# Design review: an antibody Fv against a Tepidiphilus macro domain-containing protein

Target sequence: MSQDDGITFHPDGSIPQHGEVFAFGANLAGRHGGGAAAEAVRRFGAQMGVGWGYMGTPPRHSFAIPTLDENFEVLPLEEIKRYVERFIQFVAEHPQLRFFITRVGCGIAGYRDEQIAPLFRPLIAIGRCSFAEQWRPYLLEG

Starting Fv: VH: QVQLVQSGAEVKKPGASVKVSCKAFGYKFRSYAIHWVRQAPGQGLEWVGWINNRNGMTNYAQKFQGRVTMTRDTSISTAYMELSRLRSDDTAVYYCARMDLEFEHLDIWGQGTMVTVSS VL: DIQMTQSPSSVSASVGDRVTIACRASESIYAEINWYQQRPGKAPQLLIYASDTLASGVPSRFSGSGSGTDFTLTINSLQPEDFATYYCQQLHENHLTFGGGTKLEIK

Backbone model:
């Protein structure tokens, strides 16, 4: 019955309450030492050493989206876009999952919300996603 | 061996600018960020802003927007903070601190630079 | 945006006592509270990061805990060198905020 949910918004820094996939920004080395990445390891089944993809099992599961390379250098926006497109494909292919999406790339990677959030717009049509409240104006007509 | 060494104390008049330097030793400067934190006499710590040493991206506390500029010169492993239109309440010790990008904490601090703004 | 409210602002305690210092965030944050110790006339030093992990060289009598909005620093069996000011700190939305500090004084 979760397939009828549209898009919702959550306070930045909050955690999923209903077994959603915790999608977080990562480095390609999977060195999850701080921020959302550390939370993903603590609570949502993320694995040290894994910098891309779905991890864990419901209700403790997460998805790493790279924003930094293995040396903690910022990935170009066009490269992040390619990872986000693969993430969107994953969302489309798993209608049984719901997603809780953090402000990927807006921490130490240093991108602004207006640079990153638009990459996720295709998810508006798919649904089943929760985004940080700060992304609302960049995901919806504003 | 790993350390941050800051420029010396400054005395300025209201309306002037100050530029404090922070030179890094013993580590790969480009692989970290530098935060600037100030402490007025007898007061707590106040964040001013930070710079990513690799790409030069900055974030400033709202209170300092329009008055602060943070830069770095990677060829000499040095970060700078310039604060303009100084007021007497800018009198403080200004610290630079290195941020570990994996753990997002301030693990190495400079010795502090006293900036005194007086007429 | 995030305010960090630290309490108490000061505490008097004796060597051997157990002390707990609280830090409350105005909004929920990930477990990303760092704690710093500052002795008079010196720069702050990292004590605890990621809410509960001791920095290198920090004695095991220090511990941290918490998540969401409520975080604590605990010092078991105080030693003379522990009398200092303690600050919590968070990083959220690319902005860093310190708590107001807790001055730990010898009774």
């Amino acid at each position: 019955m979760s397939q009828d949910d549209g898009i919702t918004f959550h306070p930045d820094g909050s955690i999923p309450q209903h077994g959603e996939v915790f999608a977080f920004g990562a480095n390609l080395a999977g060195r999850h030492g701080g921020g959302a990445a550390a939370e993903a390891v603590r609570r949502f089944g993320a694995q040290m050493g894994v910098g891309w993809g779905y991890m864990g099992t419901p209700p403790r599961h997460s998805f790493a989206i790279p924003t930094l390379d293995e040396n903690f250098e910022v990935l170009p926006l066009e490269e992040i876009k390619r990872y986000v497109e693969r993430f969107i494909q994953f969302v489309a292919e798993h209608p049984q999952l719901r997603f809780f999406i953090t402000r990927v790339g807006c921490g130490i990677a240093g991108y602004r919300d207006e640079q990153i959030a638009p990459l996720f717009r295709p998810l508006i049509a798919i649904g089943r996603c929760s985004f940080a409240e700060q992304w609302r104006p960049y995901l919806l007509e504003g | 061996q790993v350390q941050l060494v800051q420029s010396g104390a400054e005395v300025k008049k209201p309306g002037a600018s100050v530029k404090v330097s922070c030179k890094a030793f013993g580590y790969k400067f480009r692989s970290y960020a530098i935060h600037w934190v100030r402490q007025a006499p007898g007061q707590g710590l106040e964040w001013v802003g930070w710079i990513n040493n690799r790409n030069g991206m900055t974030n400033y506390a709202q209170k300092f927007q329009g008055r602060v500029t943070m830069t770095r010169d990677t060829s000499i492993s040095t970060a700078y903070m310039e604060l303009s239109r100084l007021r007497s309440d800018d009198t403080a010790v200004y610290y630079c601190a290195r941020m570990d990008l994996e753990f997002e904490h301030l693990d190495i601090w400079g010795q502090g630079t006293m900036v005194t703004v007086s007429s | 945006d995030i305010q960090m409210t630290q309490s108490p602002s000061s505490v008097s305690a004796s060597v051997g006592d157990r002390v707990t210092i609280a830090c409350r965030a105005s909004e929920s944050i990930y477990a990303e509270i760092n704690w710093y110790q500052q002795r008079p006339g010196k720069a702050p030093q990292l004590l605890i990061y990621a809410s509960d992990t001791l920095a290198s060289g920090v004695p095991s009598r220090f511990s941290g805990s918490g998540s969401g909005t409520d975080f604590t620093l605990t010092i078991n069996s105080l030693q003379p060198e522990d009398f200092a000011t303690y600050y919590c700190q968070q990083l959220h939305e690319n902005h860093l905020t310190f708590g107001g500090g807790t001055k730990l004084e010898i009774k």

The site on this macro domain-containing protein consisted mostly of loops. Heavy CDR3 lay along the target's glycine run, G33 to G35, and reached target R31, F72 and I108, while heavy CDR2 met target E73, I108 and G110. Light Y30 sat among target G13, I15, F22, G35, A36 and E39, and light CDR3 faced target D12, R103, C106 and G107.

Numbering is sequential along each chain and follows no antibody scheme. All structures and outcomes were computed, not measured, with each effect derived by comparing predicted interfaces.

## Heavy E102Y + light Y30M + light D52Y

As I read the prediction, heavy E102Y + light Y30M + light D52Y was a large loss for binding against the starting design, which was retained. Heavy E102 had formed a salt bridge with target R31 and a backbone hydrogen bond with target G34. Light D52 had paired with target R42, and light Y30 had filled the pocket by target F22. The mutant could not be placed reliably on the target. Removing charge pairs and a pocket-filling ring together was plausibly too much, but their shares are unknown.

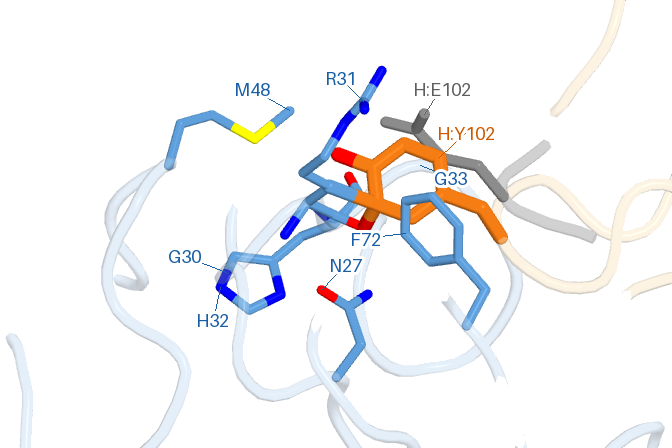
Heavy E102Y near target R31, G33 and F72, with the old side chain gray, the new one orange and target residues blue. Dashes in these pictures mark polar contacts in a single prediction; the text goes by what most predictions agree on, which may be fewer bonds.

## Light E32Q

The binder bearing light E32Q was predicted to engage the target more tightly than the starting design, and the mutation was carried forward. This CDR1 residue rested against target G35 before and after, so the contacts did not explain the gain. Glutamine keeps glutamate's shape without its charge, which may be easier to accommodate near target E39.

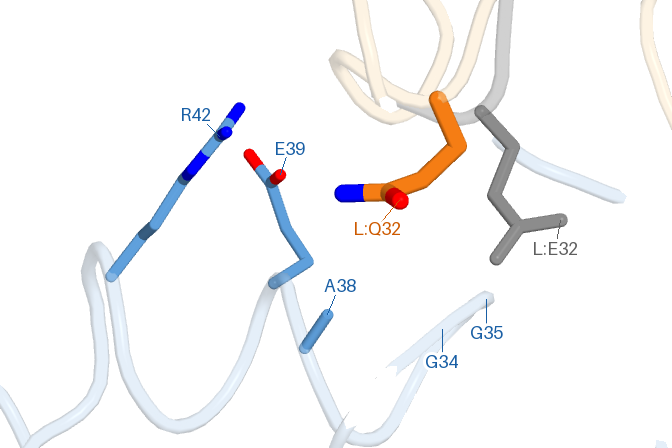
Light E32Q beside target G35, E39 and R42.

## Heavy N52R + N55K + M99F

Introducing heavy N52R + N55K + M99F increased predicted affinity over the best design so far, and all three were kept. In CDR2, the asparagines had only grazed target I108 and V74. Heavy R52 now hydrogen-bonded to the backbone of target I108, and heavy K55 lay against target E73. In CDR3, heavy F99 lost methionine's faint touch on target I108.

Longer, basic side chains may suit this acidic edge of the site. However, the Fv also shifted, bringing light Y30 onto target T102, and no mutation was isolated.

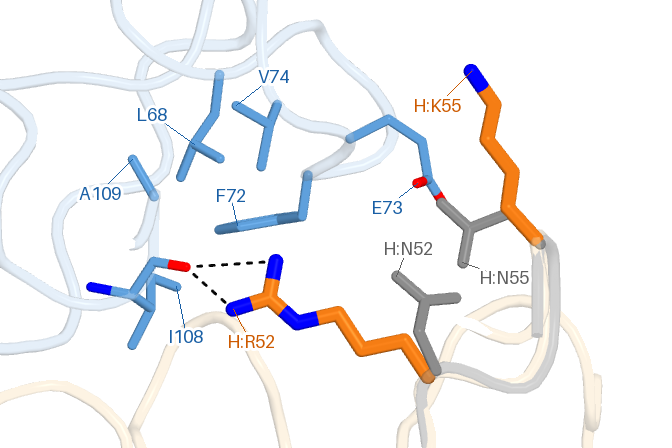
Heavy N52R + N55K near target E73, V74 and I108, with the old binder laid onto the new pose.

## Heavy R52M + light Y30S + light E93D

In modelled binding, heavy R52M + light Y30S + light E93D was far inferior to the best design so far and was dropped. Heavy M52 could not replace arginine's hydrogen bond to target I108. Light S30 bonded to target D12 but gave up the pocket, while light D93 preserved the salt bridge that glutamate now made with target R103. The vacated pocket and lost hydrogen bond were the likeliest costs.

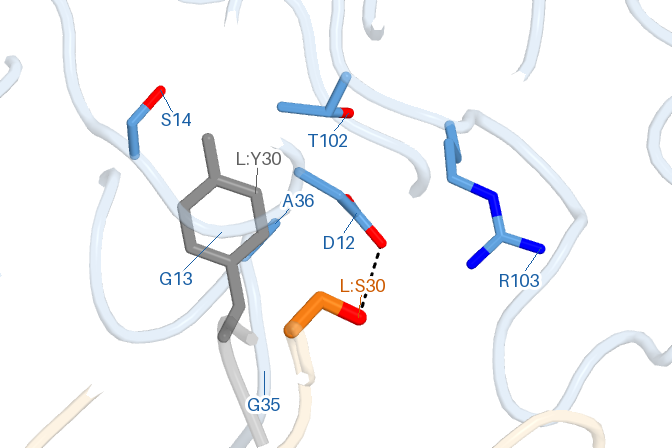
Light Y30S among target D12, G13, A36 and T102.

## Light A31S + A55Q + E93D

The light A31S + A55Q + E93D mutant was expected to bind about as tightly as the best design so far, and it was not adopted. Light S31 added a hydrogen bond to target R42, light position 55 still had no stable contact, and light D93 stayed paired with target R103. An added hydrogen bond need not help, since polar groups give up water to form it.

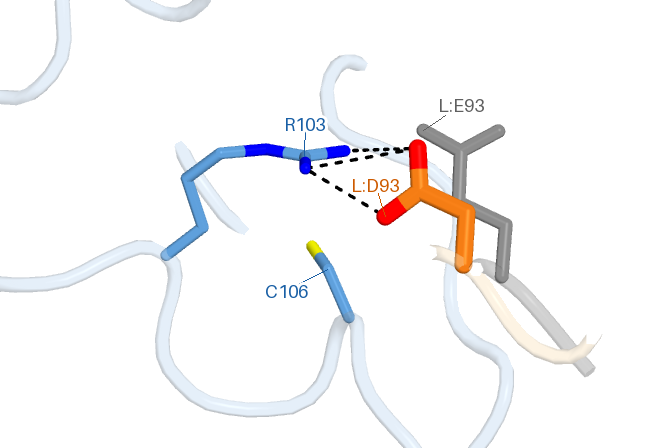
Light E93D beside target R103 and C106.

## Light E93D

Taken alone, light E93D was a non-event for predicted binding, so glutamate stayed. Either acid reached target R103 from CDR3, suggesting that this salt bridge tolerates a shorter side chain. New hydrogen bonds from light S28 and H92 to target G13 and D12, respectively, brought no evident benefit.

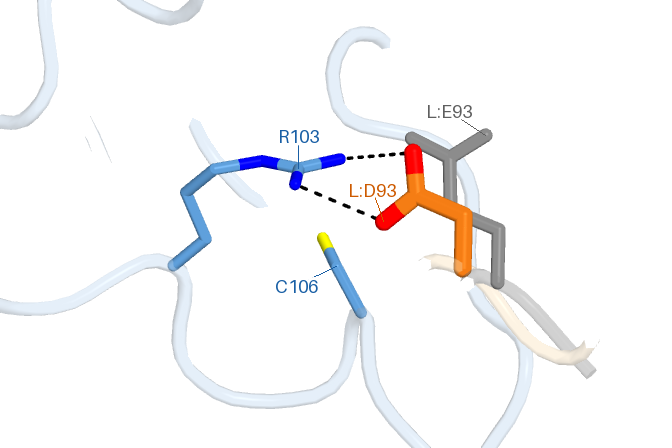
Light E93D with target R103 and C106.

## Heavy R52G + heavy E104L + light Y30K

The binder bearing heavy R52G + heavy E104L + light Y30K was predicted to engage far less tightly than the best design so far and was discarded. Heavy G52 lost the bond to target I108, whereas heavy L104 kept glutamate's contacts with target G34 and I108. Light K30 paired with target D12 but left most of the pocket. The Fv shifted, and heavy R54 lost its salt bridge to target E73. The new charge pair apparently could not offset these losses.

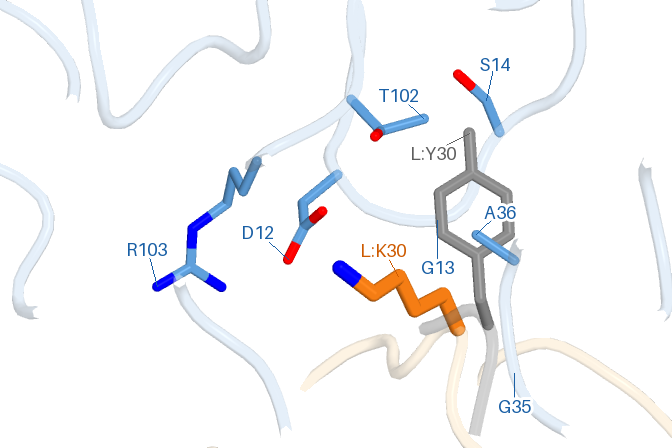
Light Y30K near target D12, G13 and A36.

## Light H95R

Introducing light H95R left computed affinity essentially unchanged, and it was not kept. Neither side chain at this CDR3 position touched the target consistently, so the added charge presumably had no partner.

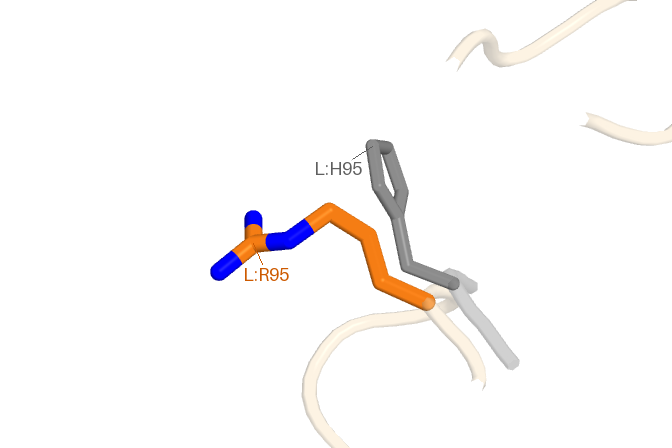
Light H95R, with no target residue close enough to draw.

## Heavy R54K + light S28A + light Y30I

For predicted binding, heavy R54K + light S28A + light Y30I made the Fv far inferior to the best design so far, and none was retained. Heavy K54 still touched target E73 but lost the salt bridge and the contact with target N71. Light position 28 remained peripheral. Light I30 kept part of the pocket but no longer reached target S14 or G35. A short, branched side chain may substitute poorly for a flat ring, though heavy R54K could also have contributed.

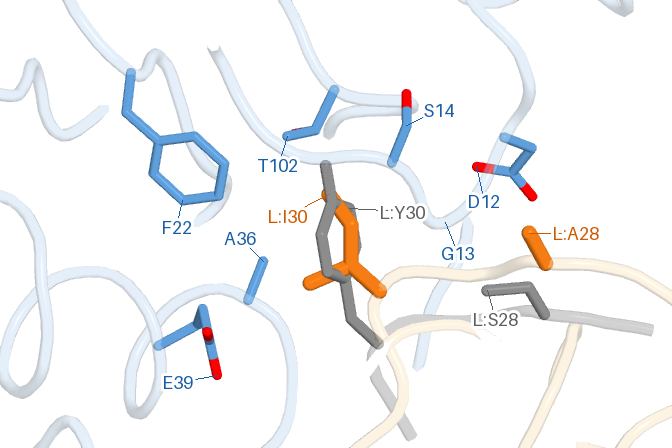
Light Y30I + S28A near target G13, S14, F22 and A36.

## Light S28N + E93F + N94S

The light S28N + E93F + N94S mutant was expected to bind far more weakly than the best design so far and was set aside. Light N28 made closer contact with target D12 and G13. Light S94 traded packing against target I108 for hydrogen bonds to the backbone of target G107 and I108. Light F93 lay against target R103, C106 and D113 but could form no salt bridge. That loss may have mattered, as may light Y30's withdrawal from target G35 and T102.

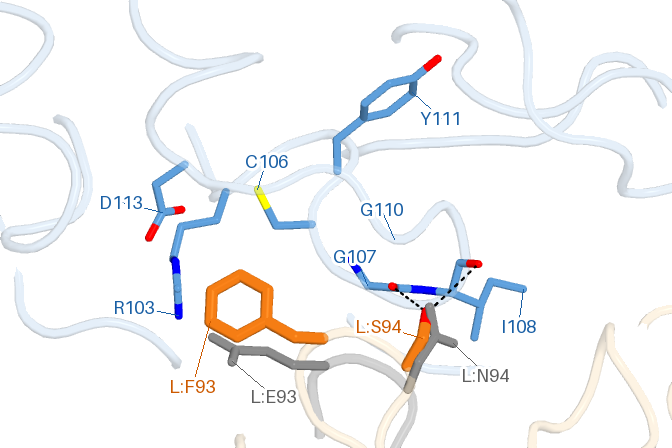
Light E93F + N94S near target R103, G107, I108 and D113.

## Heavy R52K + light Y30W + light L91F

The way I see it, heavy R52K + light Y30W + light L91F was a gain for predicted binding, and this mutant became the best design so far. Heavy K52 bonded to the backbone of target F72 instead of I108. Light W30 covered the same pocket as tyrosine, without the hydrogen bond to target S14.

Light F91 settled against target I108, which leucine had only brushed, and heavy W50 regained contact there. Better burial of that hydrophobic side chain could explain the gain, which came despite heavy R54 losing its salt bridge.

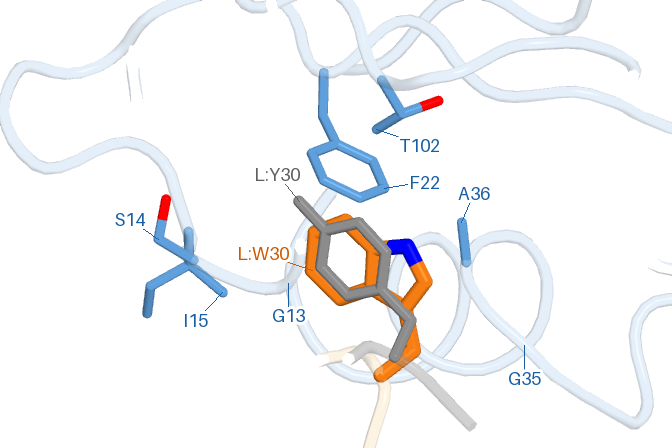
Light Y30W among target G13, S14, F22 and T102.

## Heavy L101F + light W30Y + light E93D

The binder bearing heavy L101F + light W30Y + light E93D was modelled as engaging less tightly than the best design so far and was rejected. Heavy F101 added target I108 to leucine's contact with target F72. Meanwhile, heavy W50 lost target I108 and heavy E102 lost target F72, so the larger ring may have displaced its neighbours. Light Y30 recovered its bond to target S14, and light D93 held target R103 but approached the similarly charged target D12.

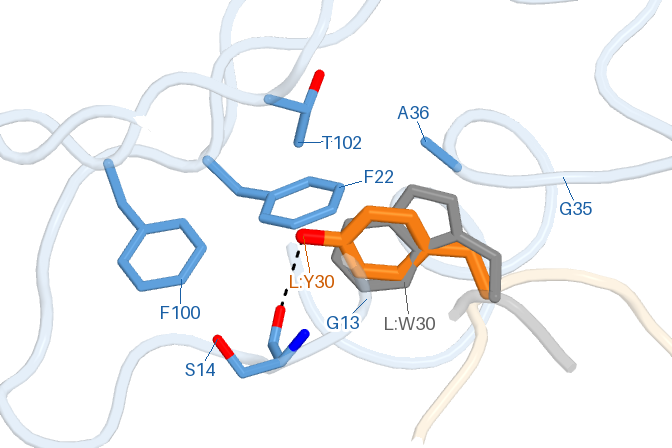
Light W30Y near target S14, F22 and A36.

## Light W30Y

Introducing light W30Y alone left predicted affinity about the same, and tryptophan stayed. Both rings contacted the same target residues, with tyrosine adding a bond to the backbone of target S14. This suggested that the earlier gain came from heavy R52K, light L91F or both. It also made heavy L101F the leading suspect in the preceding loss, although a combined effect remained possible.

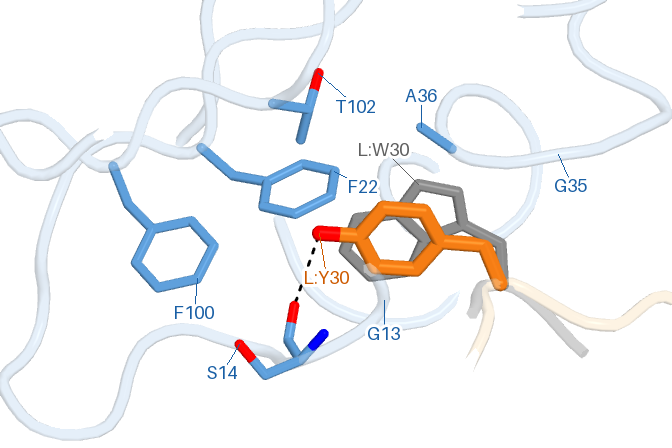
Light W30Y among target G13, S14, F22 and G35.

## Heavy F103G + light S28G + light E93D

In computed binding, heavy F103G + light S28G + light E93D was on par with the best design so far and was not taken up. Removing the ring of heavy F103 left only a faint contact with target G33, suggesting that it had contributed little. Light G28 stayed at the margin, and light D93 again paired with target R103 while lying near target D12.

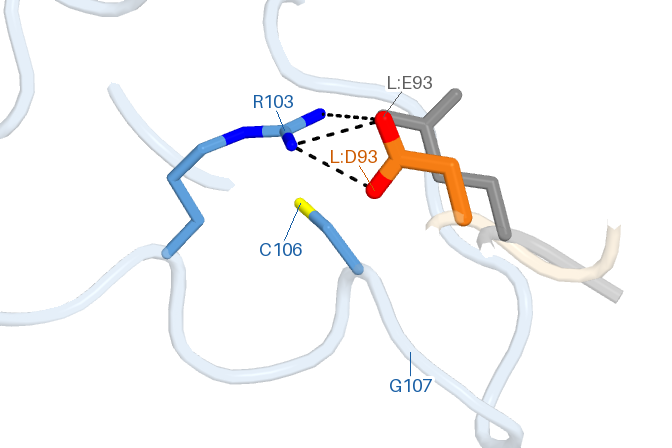
Light E93D beside target R103, C106 and G107.

## Heavy M57D

The heavy M57D mutant was expected to bind about as tightly as the best design so far, so methionine remained. This CDR2 residue had no consistent contact by then. Aspartate placed a negative charge near target E73, but any repulsion seemed too weak to matter.

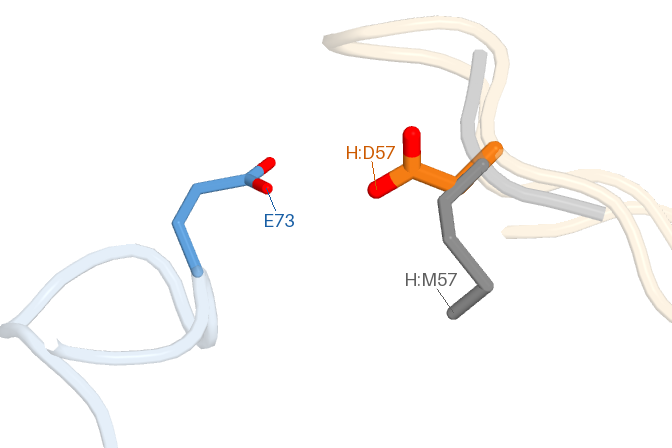
Heavy M57D beside target E73.

## The final design

The best design overall carried heavy N52K + N55K + M99F and light Y30W + E32Q + L91F. It was predicted to bind far better than the start, with a confidently modelled interface.

Final Fv: VH: QVQLVQSGAEVKKPGASVKVSCKAFGYKFRSYAIHWVRQAPGQGLEWVGWIKNRKGMTNYAQKFQGRVTMTRDTSISTAYMELSRLRSDDTAVYYCARFDLEFEHLDIWGQGTMVTVSS VL: DIQMTQSPSSVSASVGDRVTIACRASESIWAQINWYQQRPGKAPQLLIYASDTLASGVPSRFSGSGSGTDFTLTINSLQPEDFATYYCQQFHENHLTFGGGTKLEIK

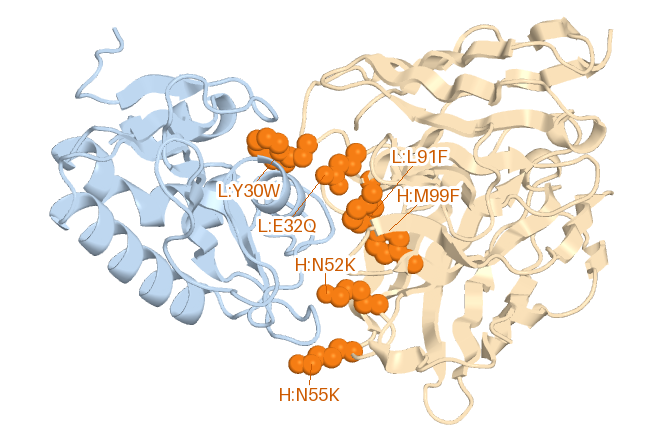
The final complex, with the target pale blue, the binder pale orange and side chains that differ from the start as orange spheres.

## What this target wants

The predictions favored tyrosine or tryptophan at light 30, in the pocket lined by target G13, F22, G35, A36 and T102. Every mutant with methionine, serine, lysine or isoleucine there fared far worse, although each carried other mutations. Glutamine was favored over glutamate at light 32, the only gain traced to a single mutation. Either acid served at light 93, opposite target R103.

With less certain individual credit, the predictions favored long, basic side chains at heavy 52, 54 and 55, near target N71 to E73, and aromatic packing around target I108 from heavy W50 and light F91. Heavy E102 held target R31 and the backbone of target G34, and it looked worth preserving.

The changes to avoid, judging from combined mutants, were removing the ring at light 30, replacing salt-bridging acids with aromatics, losing the basic side chain at heavy 52 and probably enlarging heavy L101. Substitutions at heavy 57 and 103 and light 31, 55 and 95 made little predicted difference.